Scientist: The target is a DUF4442 domain-containing protein from Myxococcota.

Target sequence: MRLSQALPNWIPLKLDLSRFGESNPIREVWDRLSGLPGGTIIFSRFLGMLAPYSGTIKAHVVELRHGYARVLMEDRRAVRNHLDSVHAIALINLAEITTGVAMMYGIPDDARGILRGLSIEYLKKARGTIQGECHVDPPDSNEKRAYTVEAVLTDTNGELVARAKADWLIGPKR

Starting minibinder: MSEDERRLRALEQLLEILISMYNLAAEAKEHNGGVDPGILERLERMIEAVQEEIAEVRRRMSQ

Modelled complex:
Amino acid sequence: MRLSQALPNWIPLKLDLSRFGESNPIREVWDRLSGLPGGTIIFSRFLGMLAPYSGTIKAHVVELRHGYARVLMEDRRAVRNHLDSVHAIALINLAEITTGVAMMYGIPDDARGILRGLSIEYLKKARGTIQGECHVDPPDSNEKRAYTVEAVLTDTNGELVARAKADWLIGPKR
Amino acid sequence: MSEDERRLRALEQLLEILISMYNLAAEAKEHNGGVDPGILERLERMIEAVQEEIAEVRRRMSQ
Repeated sequence: MRLSQALPNWIPLKLDLSRFGESNPIREVWDRLSGLPGGTIIFSRFLGMLAPYSGTIKAHVVELRHGYARVLMEDRRAVRNHLDSVHAIALINLAEITTGVAMMYGIPDDARGILRGLSIEYLKKARGTIQGECHVDPPDSNEKRAYTVEAVLTDTNGELVARAKADWLIGPKR
Repeated sequence: MSEDERRLRALEQLLEILISMYNLAAEAKEHNGGVDPGILERLERMIEAVQEEIAEVRRRMSQ
């Protein structure tokens, strides 16, 4: 392959900012990647690059569709507290990611969301891989409104370790 | 379907993926400042490389 022989047909690499206002980019990336080998890992790593703090827990979005998300967090030393359990802050971050991707996947192309509030109830010690699961009914308009979205966090035995609520404000992109 | 046609379809699919990733990163960068520096530049380079390969495959198919 000789890269120097071809001129790019899409000459402006420059983003036309009006284009991302015409689509839901998280849905488009997921839908194109998730069916490919390793695609959910690539998607999850990419989200971590875009939100580096959240990337520290290395969450893996394994399932994402309209109104639903399932996200895993492995019990790595980096996410443990000093008592050898998963850190409380890692758990609430998993809940934030889980509710966030579930809502953002489902909102209309002309809407965006901002997290306004986040709370969690810790129910038992969390050990092993933790699953975040969220069911939501995303709005079908960009009308400015807040939505309370719940995530349940379970261990590998299916036992509930935490329950979280996130308040997402949905409104027009512009 | 020929080998070149399969490759062309795969490259076009990859291009769409890269463009959608570019758009997501651009949106994230515009609305919050936490985006990894240079991610847009790297995606631009990947898009350019894929487009050059598409052009090469199309040239080969037109012979």

Colleague: All structures and binding effects here are computed, not measured, and reflect how a structure prediction model judges the interface.

Scientist: What do the binder swaps Ala25Leu + Arg58Leu do?

Colleague: They are predicted to diminish binding sharply, so the start remains the reference. Ala25, on helix 1, only grazes target Phe46 and Leu50, while Arg58, on helix 2, has no lasting contact. Leucine may be too bulky at 25, but the variant has no reliable pose to check.

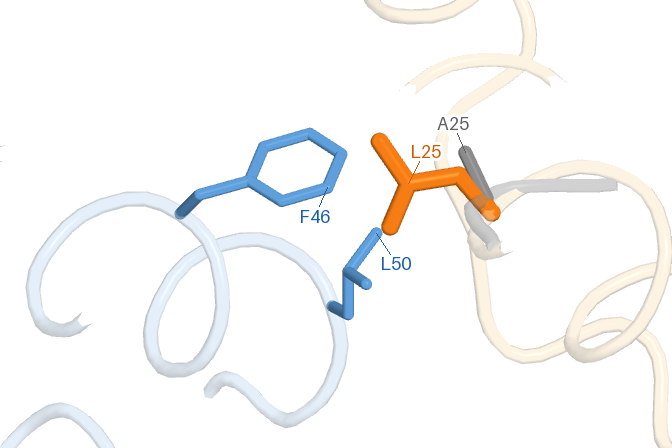
Ala25Leu laid onto the reference pose near Phe46 and Leu50, with the old side chain gray, the new one orange and target residues blue. These views use one predicted model apiece and draw its polar contacts as dashes; only those that persist from model to model count as bonds in the text.

Scientist: What about Glu44Leu + Glu52Arg, both on helix 2?

Colleague: This pair is predicted to boost binding and becomes the reference. As the pose shifts, position 44 moves from target Leu13 to Ala6 and Leu7, and position 52 from Leu3 to Trp10. Leucine plausibly suits that greasy stretch better than glutamate, and arginine can lie against an aromatic ring, though neither swap is isolated.

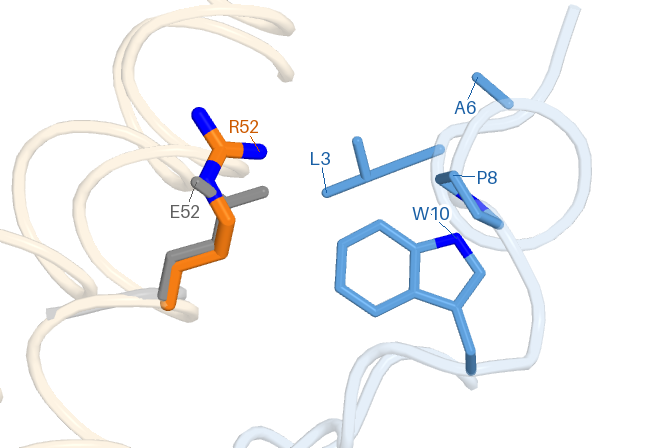
Glu52Arg, with target Leu3, Ala6, Pro8 and Trp10.

Scientist: And Glu16Asp + Asn23Arg on helix 1?

Colleague: The prediction is a boost, and both carry forward. Glu16 rests on target Leu15, whereas Asp16 forms salt bridges with Arg19 and Arg32. Asn23 lies against target Phe20; Arg23 hydrogen-bonds to that residue's backbone and reaches Glu28 and Asp109. Complementary charges at both sites probably help.

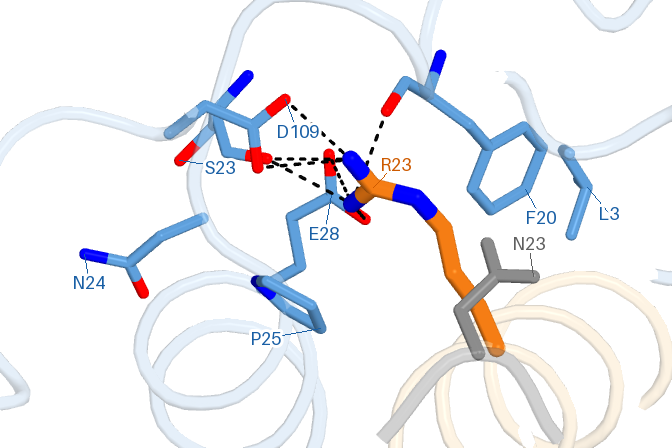
Asn23Arg, with target Phe20, Pro25, Glu28 and Asp109.

Scientist: How does Asp16Leu + Tyr22Met compare?

Colleague: It is predicted to diminish binding. Leu16 still touches target Arg32 but cannot form either of the aspartate's salt bridges. Met22 also drops the tyrosine's contact with target Leu7, so either loss could be responsible.

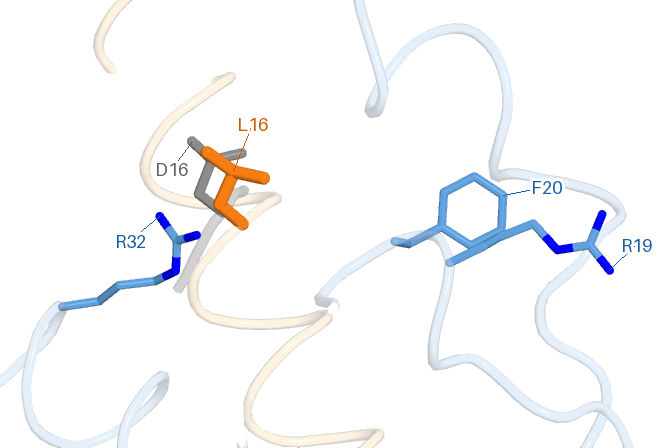
Asp16Leu, with target Arg19, Phe20 and Arg32.

Scientist: What happens with Met21Leu + Ile39Leu?

Colleague: Predicted binding is diminished. Leu21 keeps methionine's partners, target Val29 and Phe46, but position 39, on helix 2, leaves Met49 and Leu50 for Phe46. All these side chains are hydrophobic, which suggests that shape matters here too.

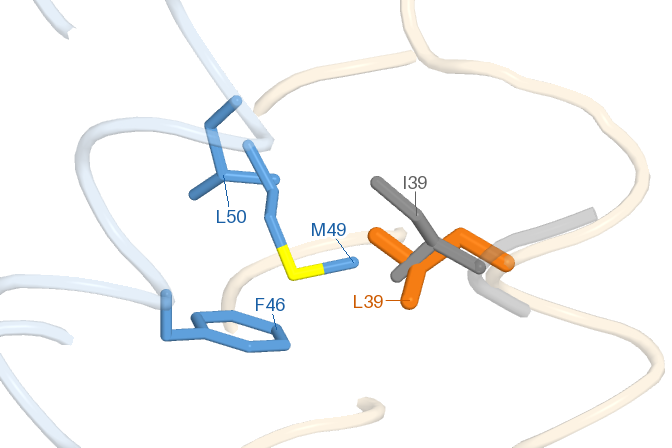
Ile39Leu, with target Phe46, Met49 and Leu50.

Scientist: And Arg23Tyr + Glu48Val?

Colleague: These swaps are expected to diminish binding. Tyr23 settles against target Leu3, Leu17 and Phe20, giving up arginine's salt bridges and backbone hydrogen bond. Position 48 trades target Trp10 for Pro12. The added hydrophobic contact apparently fails to repay the lost polar pairing.

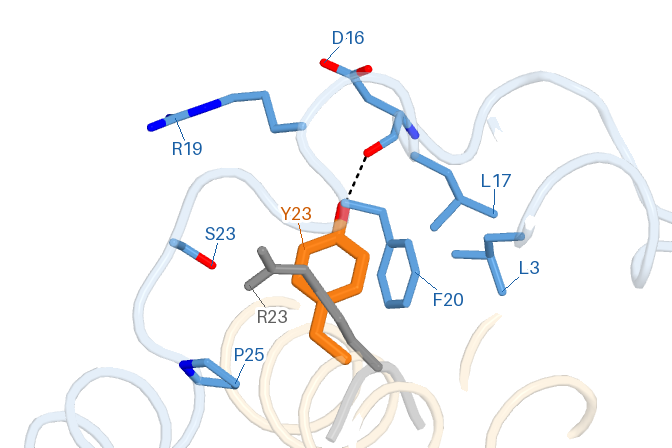
Arg23Tyr, with target Leu3, Leu17, Phe20 and Pro25.

Scientist: What of Leu44Val + Glu48Leu on helix 2?

Colleague: Predicted binding is about unchanged, and the reference stays. The shorter Val44 loses leucine's contacts with target Leu7, Pro8, Trp10 and Ile11, while position 48 moves from Trp10 to Ile11. Perhaps Leu48 compensates, or this patch contributes little. Binder Arg23 also loses its bridge to target Asp109, so that link seems dispensable.

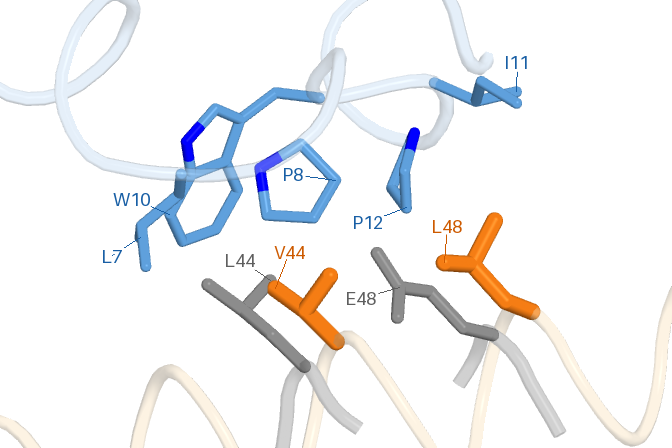
Leu44Val + Glu48Leu, with target Leu7, Pro8, Trp10, Ile11 and Pro12.

Scientist: How about Glu30His + His31Glu + Asn32Tyr + Ser62Ala?

Colleague: Together they are predicted to boost binding, giving a new reference. At the end of helix 1, His31 merely leans on target Arg112, while Glu31 forms salt bridges and backbone hydrogen bonds with Arg112 and Arg174. His30 rests on target Met1, which glutamate only brushes, and bonds to Arg174 through its backbone. Tyr32 hydrogen-bonds to the target's Gly113 backbone, where asparagine has no partner. Position 62 stays out of contact. An acid between two arginines is a plausible gain, but the credit belongs to the set.

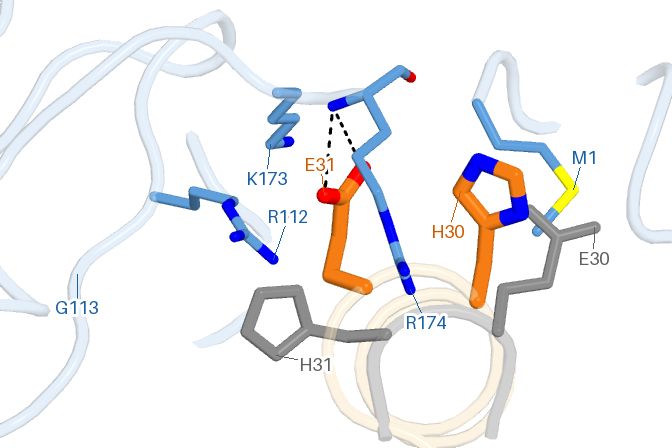
His31Glu + Glu30His, with target Met1, Arg112, Lys173 and Arg174.

Scientist: And Gln13Phe + Ile17Leu + His30Phe + Tyr32Trp, along helix 1?

Colleague: That combination is predicted to diminish binding. Phe13 lies against target Arg32 and Leu36, where glutamine just skims Leu36, and Leu17 adds Arg32 to isoleucine's contact with Leu33. However, Phe30 and Trp32 lose their predecessors' contacts, and binder Asp16 loses its bridge to target Arg32. The polar losses may outweigh the extra packing.

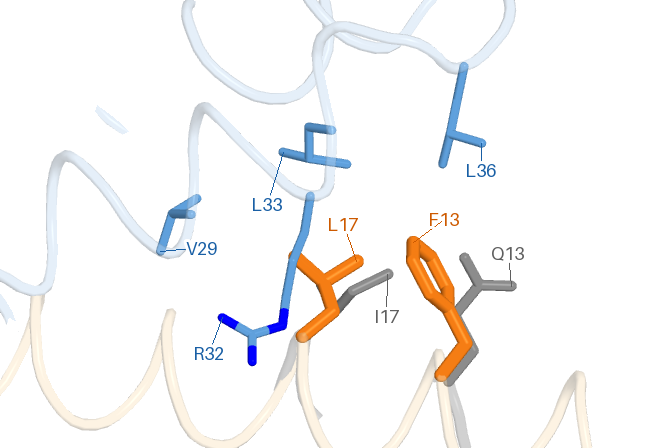
Ile17Leu + Gln13Phe, with target Val29, Arg32, Leu33 and Leu36.

Scientist: What does Ile17Asp + Leu24Phe + Glu27Val + Ile47Leu do?

Colleague: It is predicted to diminish binding greatly, with no dependable pose. In the reference, Leu24 sits midway along helix 1, among target Pro25, Ile26, Val29, Phe46 and Leu50, where phenylalanine may not fit. Asp17 would put charge beside target Leu33, and Val27 cannot keep the salt bridge to Lys173. Ile47 hardly reaches target Ile11, making that swap a less likely cause.

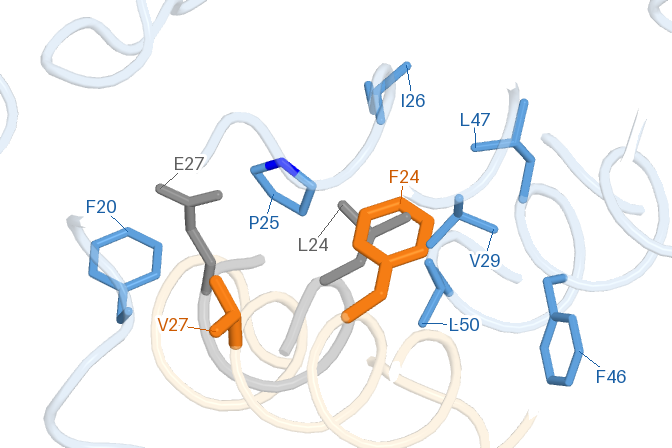
Leu24Phe + Glu27Val, with target Pro25, Ile26, Val29, Phe46 and Leu50.

Scientist: And Leu24Ser + Glu27Leu?

Colleague: Predicted binding is steeply diminished, and the model cannot place the binder with confidence. Small, polar serine would leave Leu24's hydrophobic pocket underfilled, while Leu27 removes the charge that pairs with target Lys173.

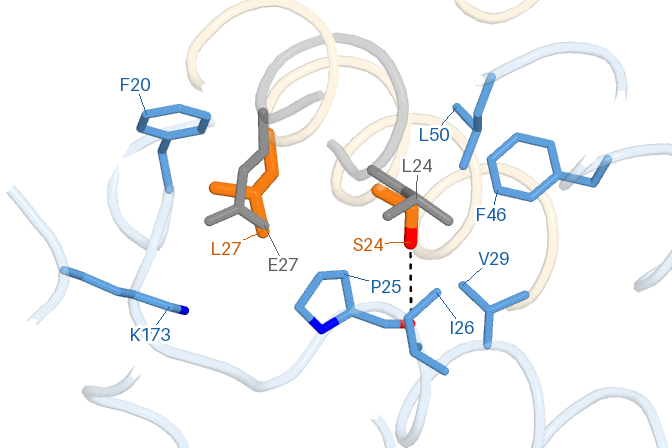
Leu24Ser + Glu27Leu, with target Pro25, Val29, Phe46, Leu50 and Lys173.

Scientist: How does Arg23Asn + Ala26Arg fare?

Colleague: It is predicted to diminish binding markedly. Asn23 only skims the target, losing the bridges to Glu28 and Asp109. Ala26 sits lightly by target Met1 and Ala6, whereas Arg26 meets Phe20 in a shifted pose. An arginine one helical turn away does not seem to replace Arg23.

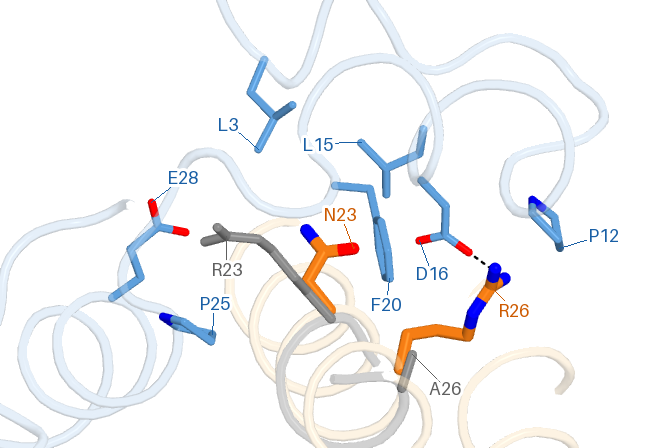
Arg23Asn + Ala26Arg, with target Leu3, Phe20, Pro25 and Glu28.

Scientist: What about Met21Arg + Arg23Tyr + Leu24Ile + Leu43Tyr?

Colleague: The model expects greatly diminished binding and finds no convincing pose. Binder Met21, Leu24 and Leu43 all touch target Phe46 in the reference. Adding charge, different branching and bulk there could disrupt the cluster, and Arg23's bridges would go too. No single cause can be picked out.

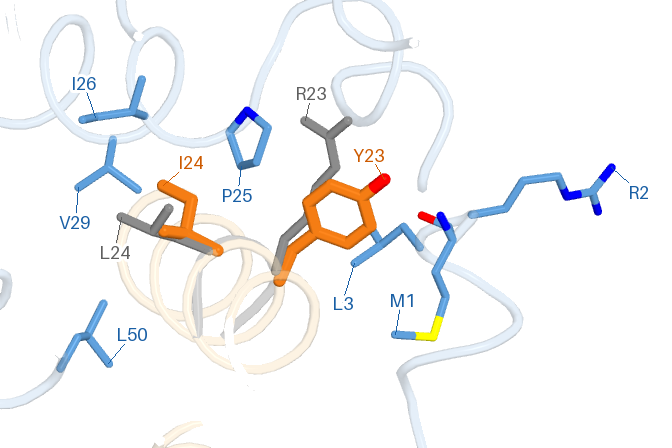
Arg23Tyr + Leu24Ile laid onto the reference pose, with target Leu3, Pro25, Ile26, Val29 and Leu50.

Scientist: And Asp16His + Ser20Asp + Tyr22Phe + Glu48Lys?

Colleague: These are predicted to diminish binding severely, leaving the pose uncertain. His16 removes the acid facing target Arg19 and Arg32. Ser20 hydrogen-bonds to target Arg32 but also adjoins Glu28, which could repel aspartate. Phe22 lacks the hydroxyl that likely bonds to the target's Ala6 backbone, and Lys48 reverses the charge beside Trp10.

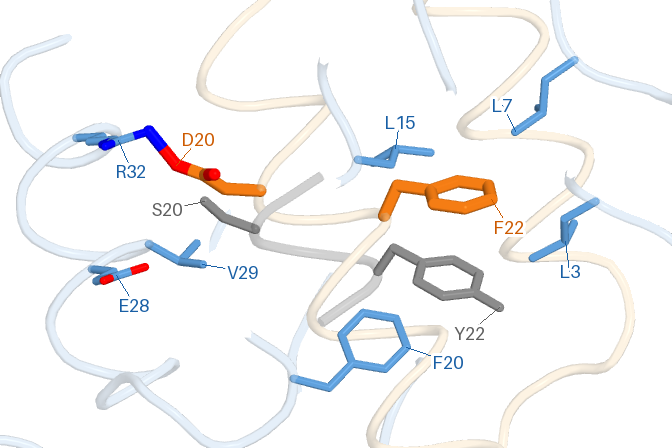
Tyr22Phe + Ser20Asp, with target Leu7, Glu28, Val29 and Arg32.

Scientist: What comes of Ile19Val + Glu27Phe on helix 1?

Colleague: Binding is predicted to stay much the same, so the reference is kept. The pose shifts, and Val19 loses isoleucine's contacts with target Leu3, Leu15 and Phe20. Phe27 lies against target Phe20, Pro25 and Lys173, giving up the salt bridge but also glutamate's unfavorable closeness to Asp109. These effects may cancel, and the Lys173 bridge appears not to be essential.

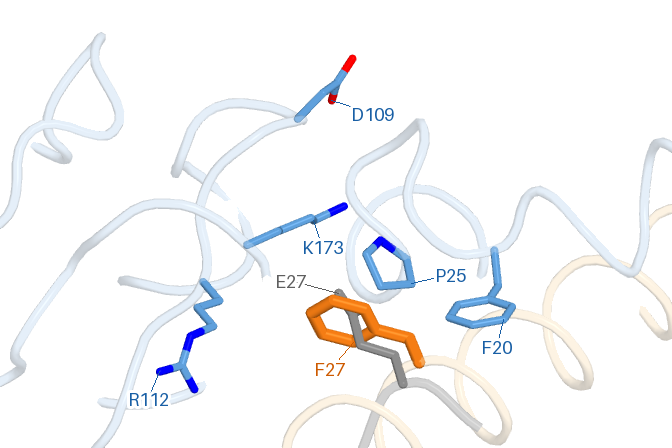
Glu27Phe, with target Phe20, Pro25, Asp109 and Lys173.

Scientist: And Leu24Tyr + Gln51Gly?

Colleague: The pair is predicted to diminish binding substantially. Tyr24 keeps leucine's partners and adds target Leu47, but the pose shifts. Gly51 loses glutamine's contact with target Pro12 and could loosen helix 2. The contacts alone don't explain so large a drop, though tyrosine may be oversized or too polar for the pocket.

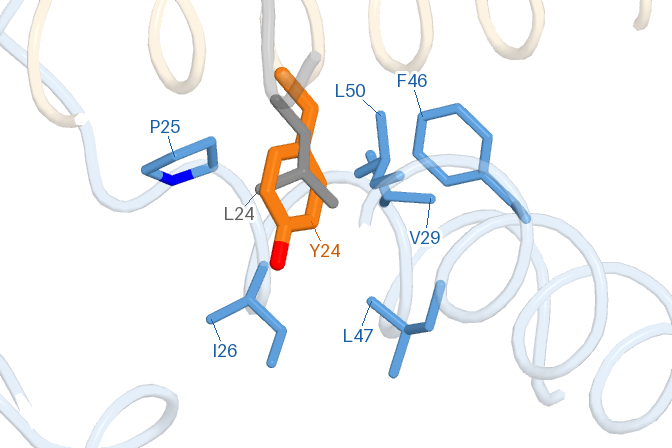
Leu24Tyr, with target Pro25, Ile26, Val29, Phe46, Leu47 and Leu50.

Scientist: How about His30Ser + Ile39Asn?

Colleague: Predicted binding is heavily diminished, and no trustworthy pose emerges. Ile39 covers target Met49 and Leu50, a greasy surface that polar asparagine would suit poorly. Ser30 may also lose histidine's hold on target Met1.

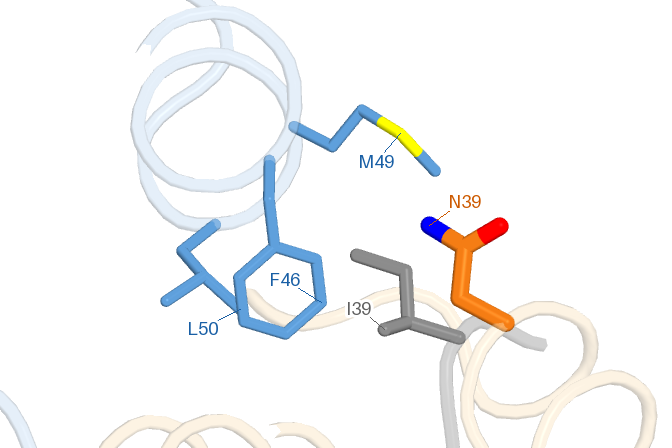
Ile39Asn, with target Phe46, Met49 and Leu50.

Scientist: And Arg23Val + Ala26Val + Ile39Glu + Glu48Phe?

Colleague: These swaps are predicted to diminish binding drastically, without a settled pose. Val23 cannot form arginine's salt bridges, and Glu39 would bring charge to target Met49 and Leu50. Val26 adds bulk near target Met1 and Ala6, as Phe48 does by Trp10, with effects that cannot be separated.

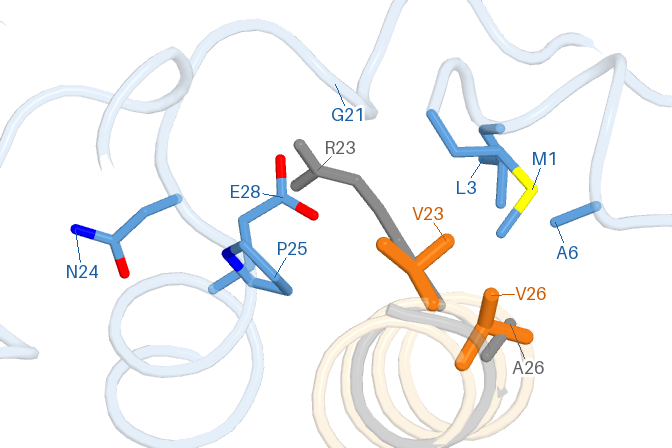
Arg23Val + Ala26Val laid onto the reference pose, with target Met1, Leu3, Ala6, Pro25 and Glu28.

Scientist: Which design comes out best overall?

Colleague: The one carrying Glu16Asp + Asn23Arg + Glu30His + His31Glu + Asn32Tyr + Glu44Leu + Glu52Arg + Ser62Ala. It is predicted to boost binding greatly over the start, with a confidently modelled interface.

Final sequence: MSEDERRLRALEQLLDILISMYRLAAEAKHEYGGVDPGILERLLRMIEAVQREIAEVRRRMAQ

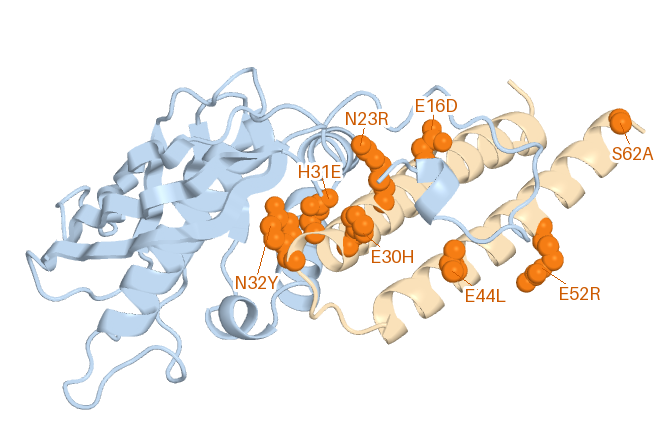
The final complex, with the target pale blue, the binder pale orange and side chains that differ from the start as orange spheres.

Scientist: So what does this target want from a binder?

Colleague: The predictions favor a hydrophobic center ringed by matched charges, although the swaps come in groups, so individual roles are inferred. Binder Leu24, with Met21, Ile39 and Leu43, covers the target patch around Val29, Phe46, Met49 and Leu50. Around it, they favor aspartate at 16 for target Arg19 and Arg32, arginine at 23 for Glu28, and glutamate at 31 for Arg112 and Arg174. Binder Ser20, Tyr22, His30 and Tyr32 add hydrogen bonds, while positions 19, 27, 44 and 48 look more tolerant.

The predictions argue against resizing or reshaping Leu24, putting polar or charged side chains at 21 or 39, and trading the charges at 16 and 23 for extra hydrophobic contact.